Scientist: The target is Mini-ribonuclease 3 from Eubacteriales.

Target sequence: MEACVSGWNQALHLKARDAGEYSPLALAYLGDAVYELAIREMVMNRGNVQVNKMHKQTAGLVKAQAQAGFYRLIEESLTEDEKAVYRRGRNAKSASMAKNATVHDYRMATGFEALIGYLYLTGQFARMAELLGEGLRKMGEIS

Starting binder: SISRAEFRAIASRLVGRWVERQREMARDVGIPPDDEAMEREIEDAGRMLLDEFLRLFDEAAAAQ

Predicted complex (target, then binder):
Amino acid sequence: MEACVSGWNQALHLKARDAGEYSPLALAYLGDAVYELAIREMVMNRGNVQVNKMHKQTAGLVKAQAQAGFYRLIEESLTEDEKAVYRRGRNAKSASMAKNATVHDYRMATGFEALIGYLYLTGQFARMAELLGEGLRKMGEIS
Amino acid sequence: SISRAEFRAIASRLVGRWVERQREMARDVGIPPDDEAMEREIEDAGRMLLDEFLRLFDEAAAAQ
């Protein structure tokens, strides 16, 4: 994973930027795609599935409710810096407190995606894999 | 190289797809599609994201 991503950055001539230069919305924008890539690969690896089944399995794991649940399962394993990135993403669409649990879950998904985007952009691929594996195991999606 | 206008057109389309993704995610947790406060929040987030992409473009152009 790490060597492949590094080669990708070199091949595309990606400019090195401090992750702090990106807003939490930009981190979530990227994290949405990174998380879905990981989920799609995991679903494909199960093998022996029709495309419609793979789409349904993927959709069920990338929807906001699932992402909010994912964060809840891993939050005790996060460092304070990682939690800070999550909170920046959670609050990025509005500075005000969520008025109900539904709006809170919606914003948690953005925070989770911002965390994933942050880990990806800072090259913390082993850490990202560790957290994704923990959440997927706790959800019963992998052993 | 691309012009600022060409970049903005591409970035606007990408942000538009992202905004639609945010609407889908809101519906997923049960927020009604006609919730005006949520729609404003999502549209404001889209504008903020597009503004950030344009700022990054302008900074790269200034650095040459």
């Amino acid at each position: 994973m790490e060597a492949c991503v590094s080669g990708w950055n070199q091949a595309l001539h990606l400019k090195a930027r401090d992750a702090g230069e990106y807003s939490p919305l930009a981190l979530a924008y990227l994290g949405d795609a990174v998380y879905e890539l990981a989920i799609r690969e995991m679903v494909m690896n199960r093998g022996n599935v029709q495309v419609n089944k793979m789409h349904k399995q993927t959709a069920g794991l990338v929807k906001a409710q699932a992402q909010a649940g994912f964060y809840r399962l891993i939050e005790e394993s996060l460092t304070e810096d990682e939690k800070a990135v999550y909170r920046r993403g959670r609050n990025a669409k509005s500075a005000s407190m969520a008025k109900n649990a539904t709006v809170h879950d919606y914003r948690m998904a953005t925070g989770f995606e911002a965390l994933i985007g942050y880990l990806y952009l800072t090259g913390q691929f082993a850490r990202m894999a560790e957290l994704l594996g923990e959440g997927l195991r706790k959800m019963g999606e992998i052993s | 190289s691309i012009s600022r206008a060409e970049f903005r057109a591409i970035a606007s389309r990408l942000v538009g797809r992202w905004v639609e993704r945010q609407r889908e995610m809101a519906r997923d947790v049960g927020i009604p599609p006609d919730d005006e406060a949520m729609e404003r929040e999502i549209e404001d987030a889209g504008r903020m994201l597009l503004d950030e992409f344009l700022r990054l473009f302008d900074e790269a152009a200034a650095a040459q």

All structures and outcomes here are computed predictions, untested by experiment.

Binder L49, in helix 2, rests against target L25, A26 and Y29. Does L49Y improve binding, or is it a liability?

Colleague: It's predicted to be a serious liability. The binder has no reliable placement, perhaps because tyrosine is too bulky or polar for this hydrophobic patch.

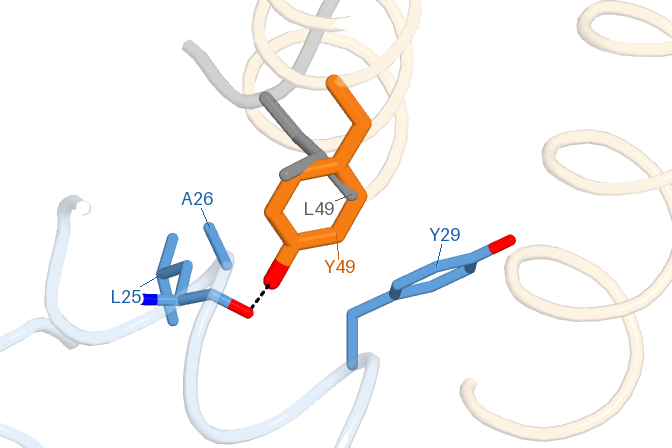
L49Y, with the old side chain gray, the new one orange and target L25, A26 and Y29 blue. The close-ups each come from a single predicted structure, whose polar contacts are dashed; the discussion ignores those that don't recur across predictions.

Scientist: Binder F53 also lies against target Y29. How would you characterise the effect of F53Y?

Colleague: Very unfavourable: predicted binding suffers, and the pose becomes uncertain. The added hydroxyl may be costly to bury.

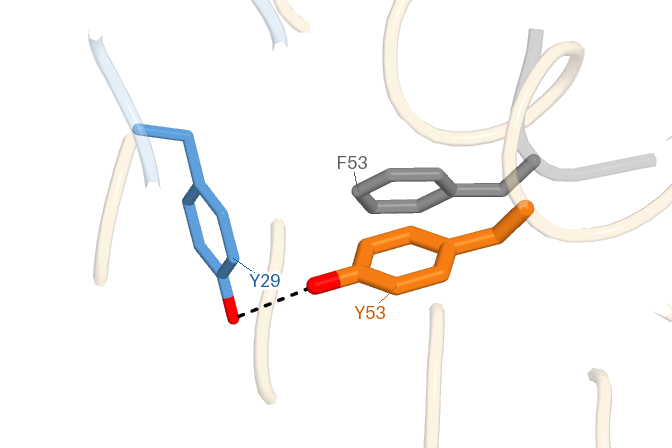
F53Y beside target Y29.

Scientist: Binder I31, in the loop, touches target T102, V103 and Y106, while E52 hydrogen-bonds to target S23, near binder L49's patch. What's I31V+L49M+E52M likely to do to binding?

Colleague: Likely diminish it sharply, with no dependable complex predicted. Losing glutamate's hydrogen bonds or leucine's shape could matter, but the effects can't be separated.

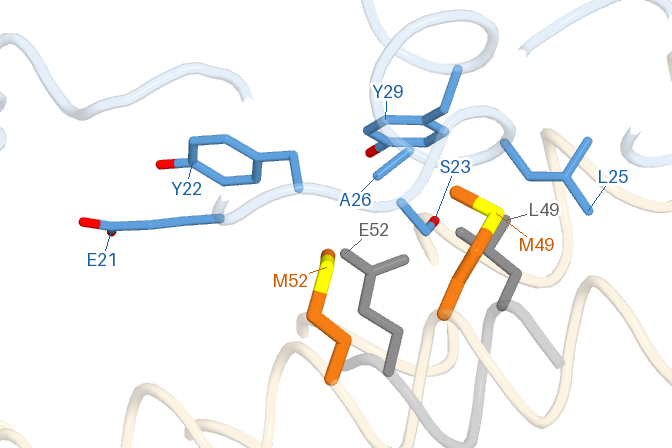
E52M and L49M with target S23, L25, A26 and Y29.

Scientist: Binder D28, in helix 1, touches target K63 and hydrogen-bonds to the backbone of A64 and Q65. Binder I42 meets target Y106, and binder E59 pairs with target R17. Does D28N+I42Y+E59R help or hurt?

Colleague: It's predicted to hurt badly, leaving the pose unresolved. Arginine may repel target R17, though either other mutation could also be responsible.

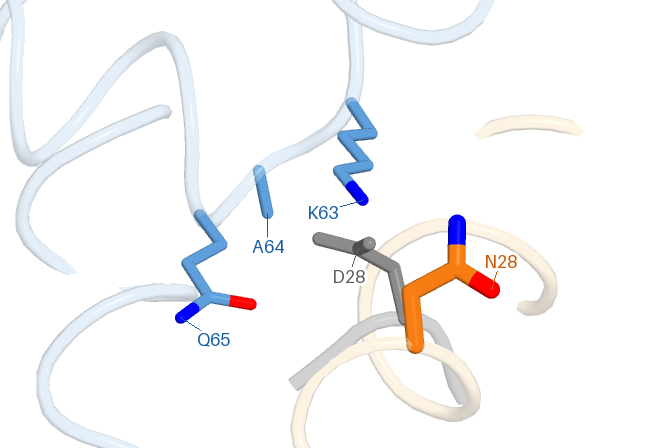
D28N near target K63, A64 and Q65.

Scientist: What's the effect of D28F alone, at that same stretch of target backbone?

Colleague: Strongly unfavourable in the prediction, with no convincing arrangement. Phenylalanine's side chain can't make aspartate's hydrogen bonds, which probably help anchor helix 1.

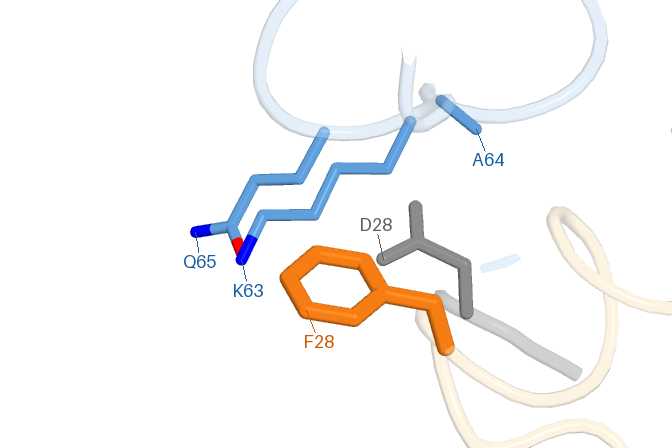
D28F near target K63, A64 and Q65.

Scientist: Binder E41 touches target K93 and forms a salt bridge with R107. Changing it along with binder D28 and L49, what's D28G+E41K+L49R likely to do?

Colleague: Likely weaken binding greatly. No trustworthy pose is predicted. Plausible causes include lost hydrogen bonds, repulsion from target R107 and a charge in the hydrophobic patch. The starting binder remains the best design so far.

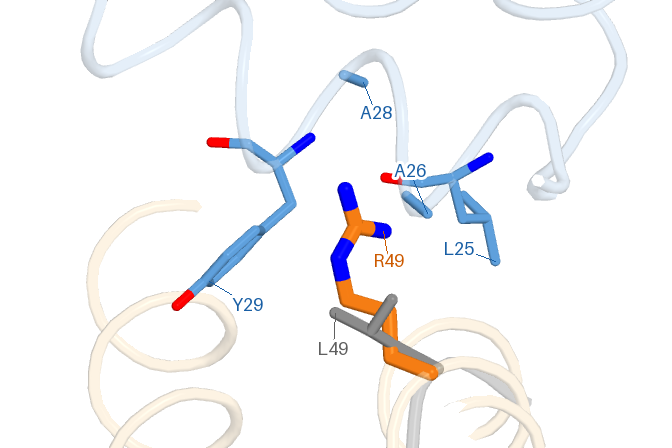
L49R laid onto the earlier design's pose, with target L25, A26, A28 and Y29.

Scientist: Binder L56, in helix 2, leans on target Y22. Is L56Y an improvement or a liability?

Colleague: It improves predicted binding and is carried forward. Tyrosine keeps that contact, although binder R55 loses its hydrogen bond to target E21's backbone. A broader ring may cover this loop better.

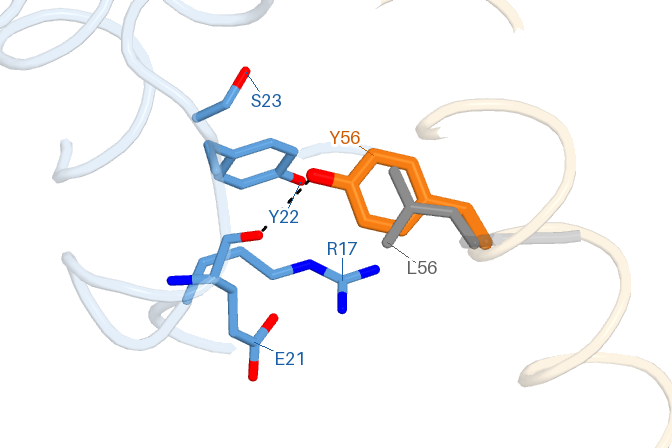
L56Y with target R17, E21, Y22 and S23.

Scientist: Binder A45, in helix 2, sits against target L25 and K93. Characterise the effect of adding A45K.

Colleague: Favourable: modelled binding improves, so it stays. Lysine keeps both contacts, its long hydrocarbon stem perhaps filling more space. Target K93 now meets binder M48 instead of W18 and Q22, and Q22 hydrogen-bonds to target Y106.

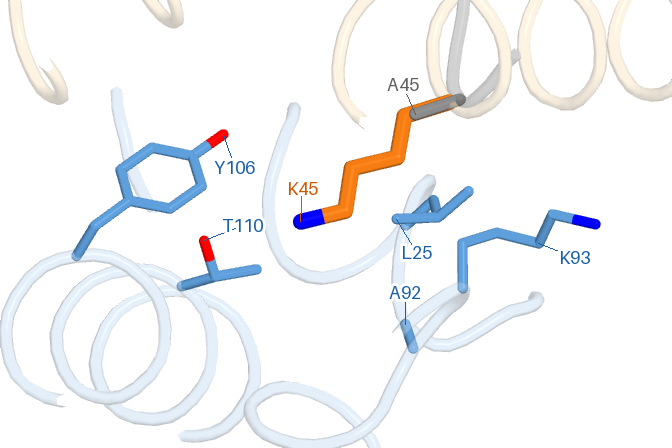
A45K among target L25, K93, Y106 and T110.

Scientist: Binder R21, in helix 1, forms a salt bridge with target D32 and a hydrogen bond to V62's backbone. What's R21F likely to do?

Colleague: Likely cut binding sharply, by the prediction. The ring touches target D32 but supplies neither polar interaction, suggesting this acidic spot prefers a positive hydrogen-bond donor.

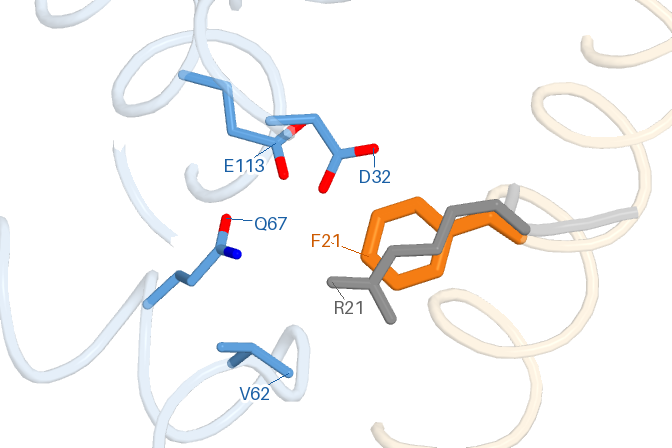
R21F with target D32, V62, Q67 and E113.

Scientist: Binder M25 and V29, in helix 1, both contact target A64 and Y106, and V29 also reaches target Q65, T102 and D105. Is M25I+V29I a gain or a liability?

Colleague: A major predicted liability. The binder can't be placed with confidence. Branching at 25 or extra bulk at 29 might spoil a close fit.

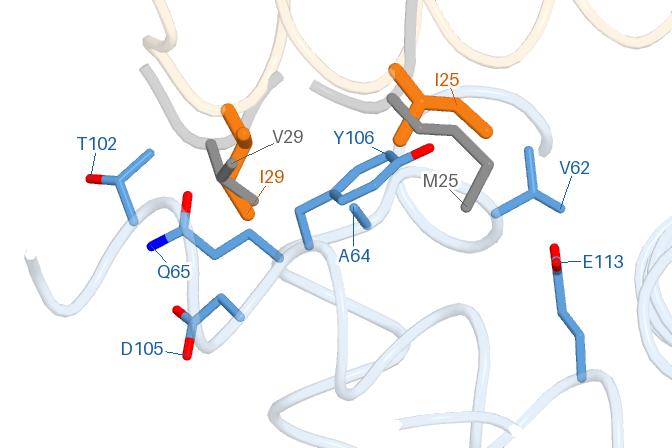
V29I and M25I with target A64, Q65, T102, D105 and Y106.

Scientist: Binder I31 touches target T102, V103 and Y106, and binder M48, in helix 2, meets target L25 and K93. How would you characterise I31V+M48S?

Colleague: Favourable: computed binding improves, making this mutant the best design so far. Valine keeps target T102 and V103 but loses Y106, while serine only grazes methionine's former partners. The contacts don't explain the gain.

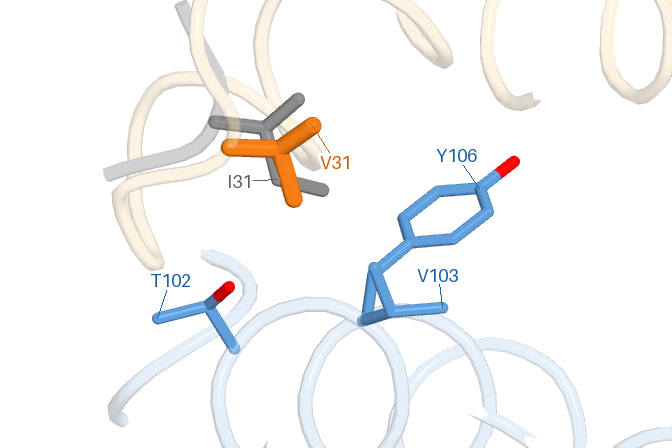
I31V beside target T102, V103 and Y106.

Scientist: Binder L14, in helix 1, just brushes target Y29. Binder D28 now only rests against target K63, and binder E52 hydrogen-bonds to target S23's side chain and backbone. What's L14A+D28E+E52D likely to do?

Colleague: Likely enhance binding, the prediction says, and all three are kept. Binder E28 hydrogen-bonds to target A64's backbone, D52 retains only the side-chain bond to target S23, and A14 remains peripheral. Binder M25 gains target A109 and E113. Glutamate's reach may help, but no mutation can be credited alone.

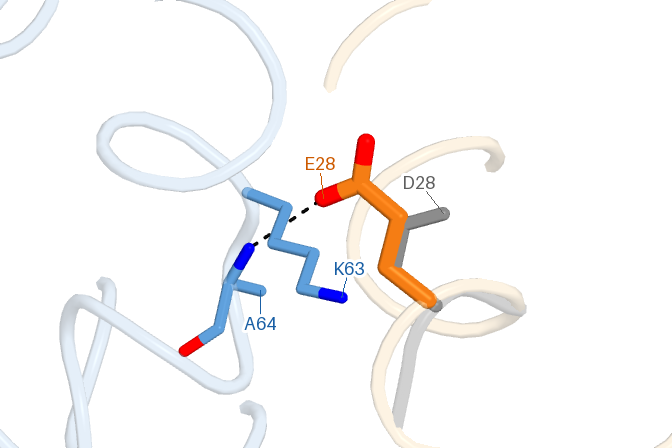
D28E beside target K63 and A64.

Scientist: So binder M25 contacts target A64, Y106, A109 and E113, while binder E41 pairs with target R107. Does M25H+E41W improve binding, or is it a liability?

Colleague: It's a predicted liability. Tryptophan spreads across target K93, S94, M97, V103, Y106 and R107, but the salt bridge is gone, and histidine loses target A109 and E113. The broader contact apparently doesn't repay those losses.

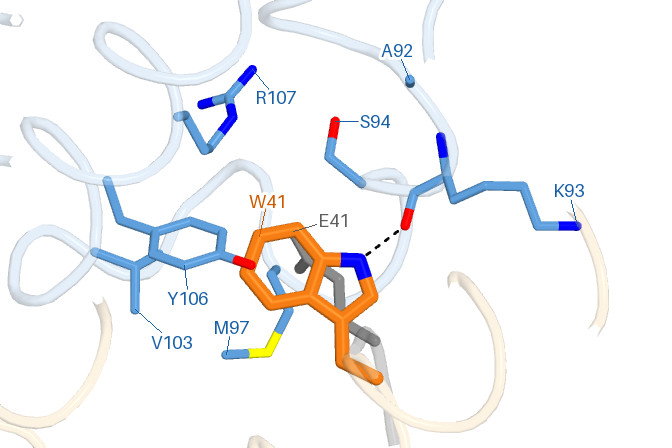
E41W among target K93, S94, M97, V103, Y106 and R107.

Scientist: Binder I42, in helix 2, lies against target Y106. What's the effect of I42R?

Colleague: Very unfavourable: expected binding suffers. Arginine still touches that ring, but the binder shifts, losing hydrogen bonds to target V62 and Y106. A long, charged side chain probably fits poorly here.

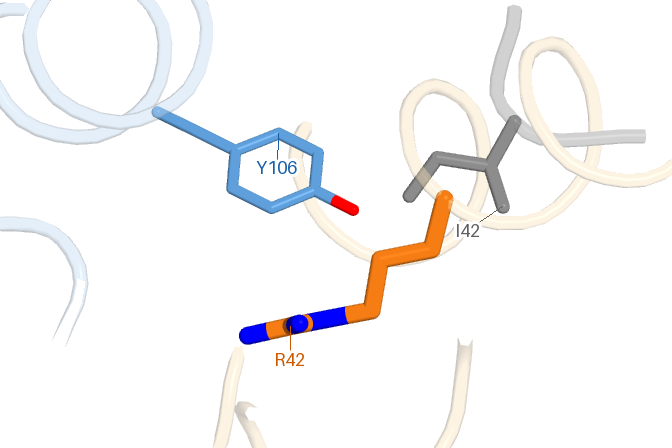
I42R beside target Y106.

Scientist: Binder D35, in the loop, forms a salt bridge with target K99. Binder K45 touches target L25 and K93 and now hydrogen-bonds to Y106, while binder R55 skims target E21. What's D35L+K45L+R55A likely to do?

Colleague: Likely diminish binding, as modelled. Binder L45 keeps the packing without the hydrogen bond, and L35 and A55 make no lasting target contact. The missing polar interactions may explain the decline.

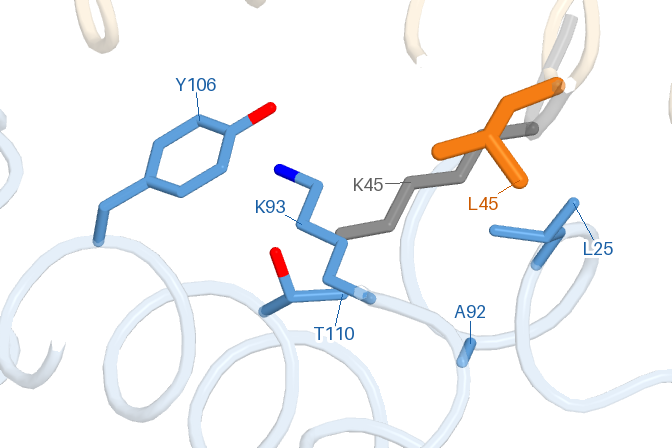
K45L among target L25, K93, Y106 and T110.

Scientist: Binder F53 still meets target Y29. Does F53D help or hurt?

Colleague: It hurts predicted binding severely, and no clear pose emerges. Together with F53Y, this suggests the position needs a nonpolar side chain.

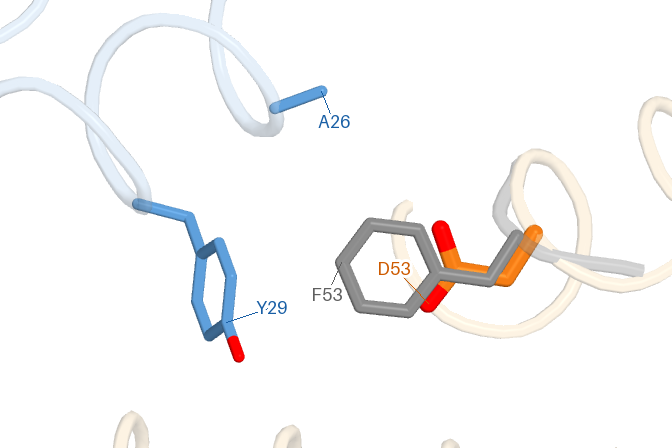
F53D laid onto the earlier design's pose, with target A26 and Y29.

Scientist: Binder L49 still covers target L25, A26 and Y29. Characterise the effect of L49F.

Colleague: Strongly unfavourable for computed binding. Phenylalanine keeps those partners, but binder F53 loses target Y29. Crowding seems likely, and could explain L49Y too.

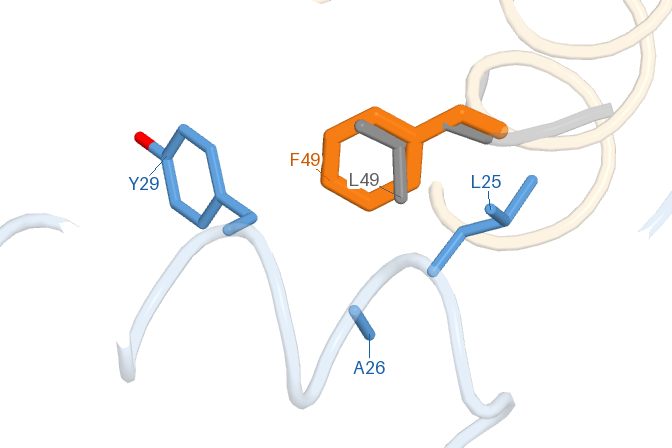
L49F with target L25, A26 and Y29.

Scientist: Which design is best overall?

Colleague: The one carrying L14A+D28E+I31V+A45K+M48S+E52D+L56Y. It's predicted to bind far better than the start, with a confidently modelled interface.

Its sequence: SISRAEFRAIASRAVGRWVERQREMAREVGVPPDDEAMEREIEDKGRSLLDDFLRYFDEAAAAQ

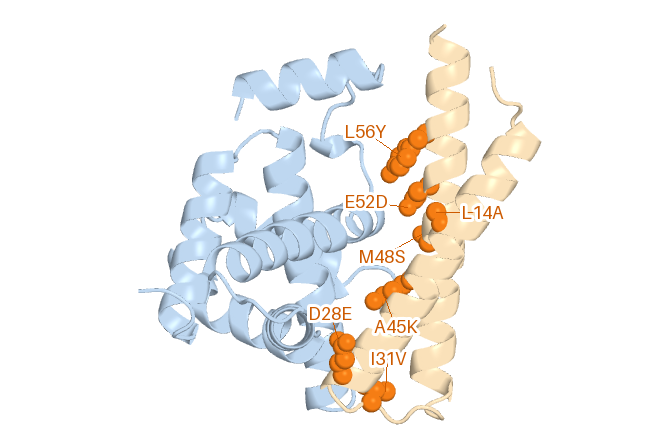
The final complex, with the target pale blue, the binder pale orange and side chains that differ from the start as orange spheres.

Scientist: What does this target want from a binder?

Colleague: The predictions favour closely fitted hydrophobic side chains around two target tyrosines. Binder W18, L49 and F53 meet target Y29, while binder M25, A26, V29, M38 and I42 surround target Y106. They also favour tyrosine at binder position 56, against target Y22, and lysine at 45, by target L25 and K93.

Polar partners complete the interface: binder R21 for target D32, an acidic residue at 28 for target A64's backbone, another at 52 for target S23, and binder D35, E41 and E59 for target K99, R107 and R17 respectively. Those three salt bridges are only changed alongside other mutations, so their individual worth is uncertain.

The predictions argue against aromatic rings at binder positions 21, 28 and 49, added polarity at 53, and arginine at 42.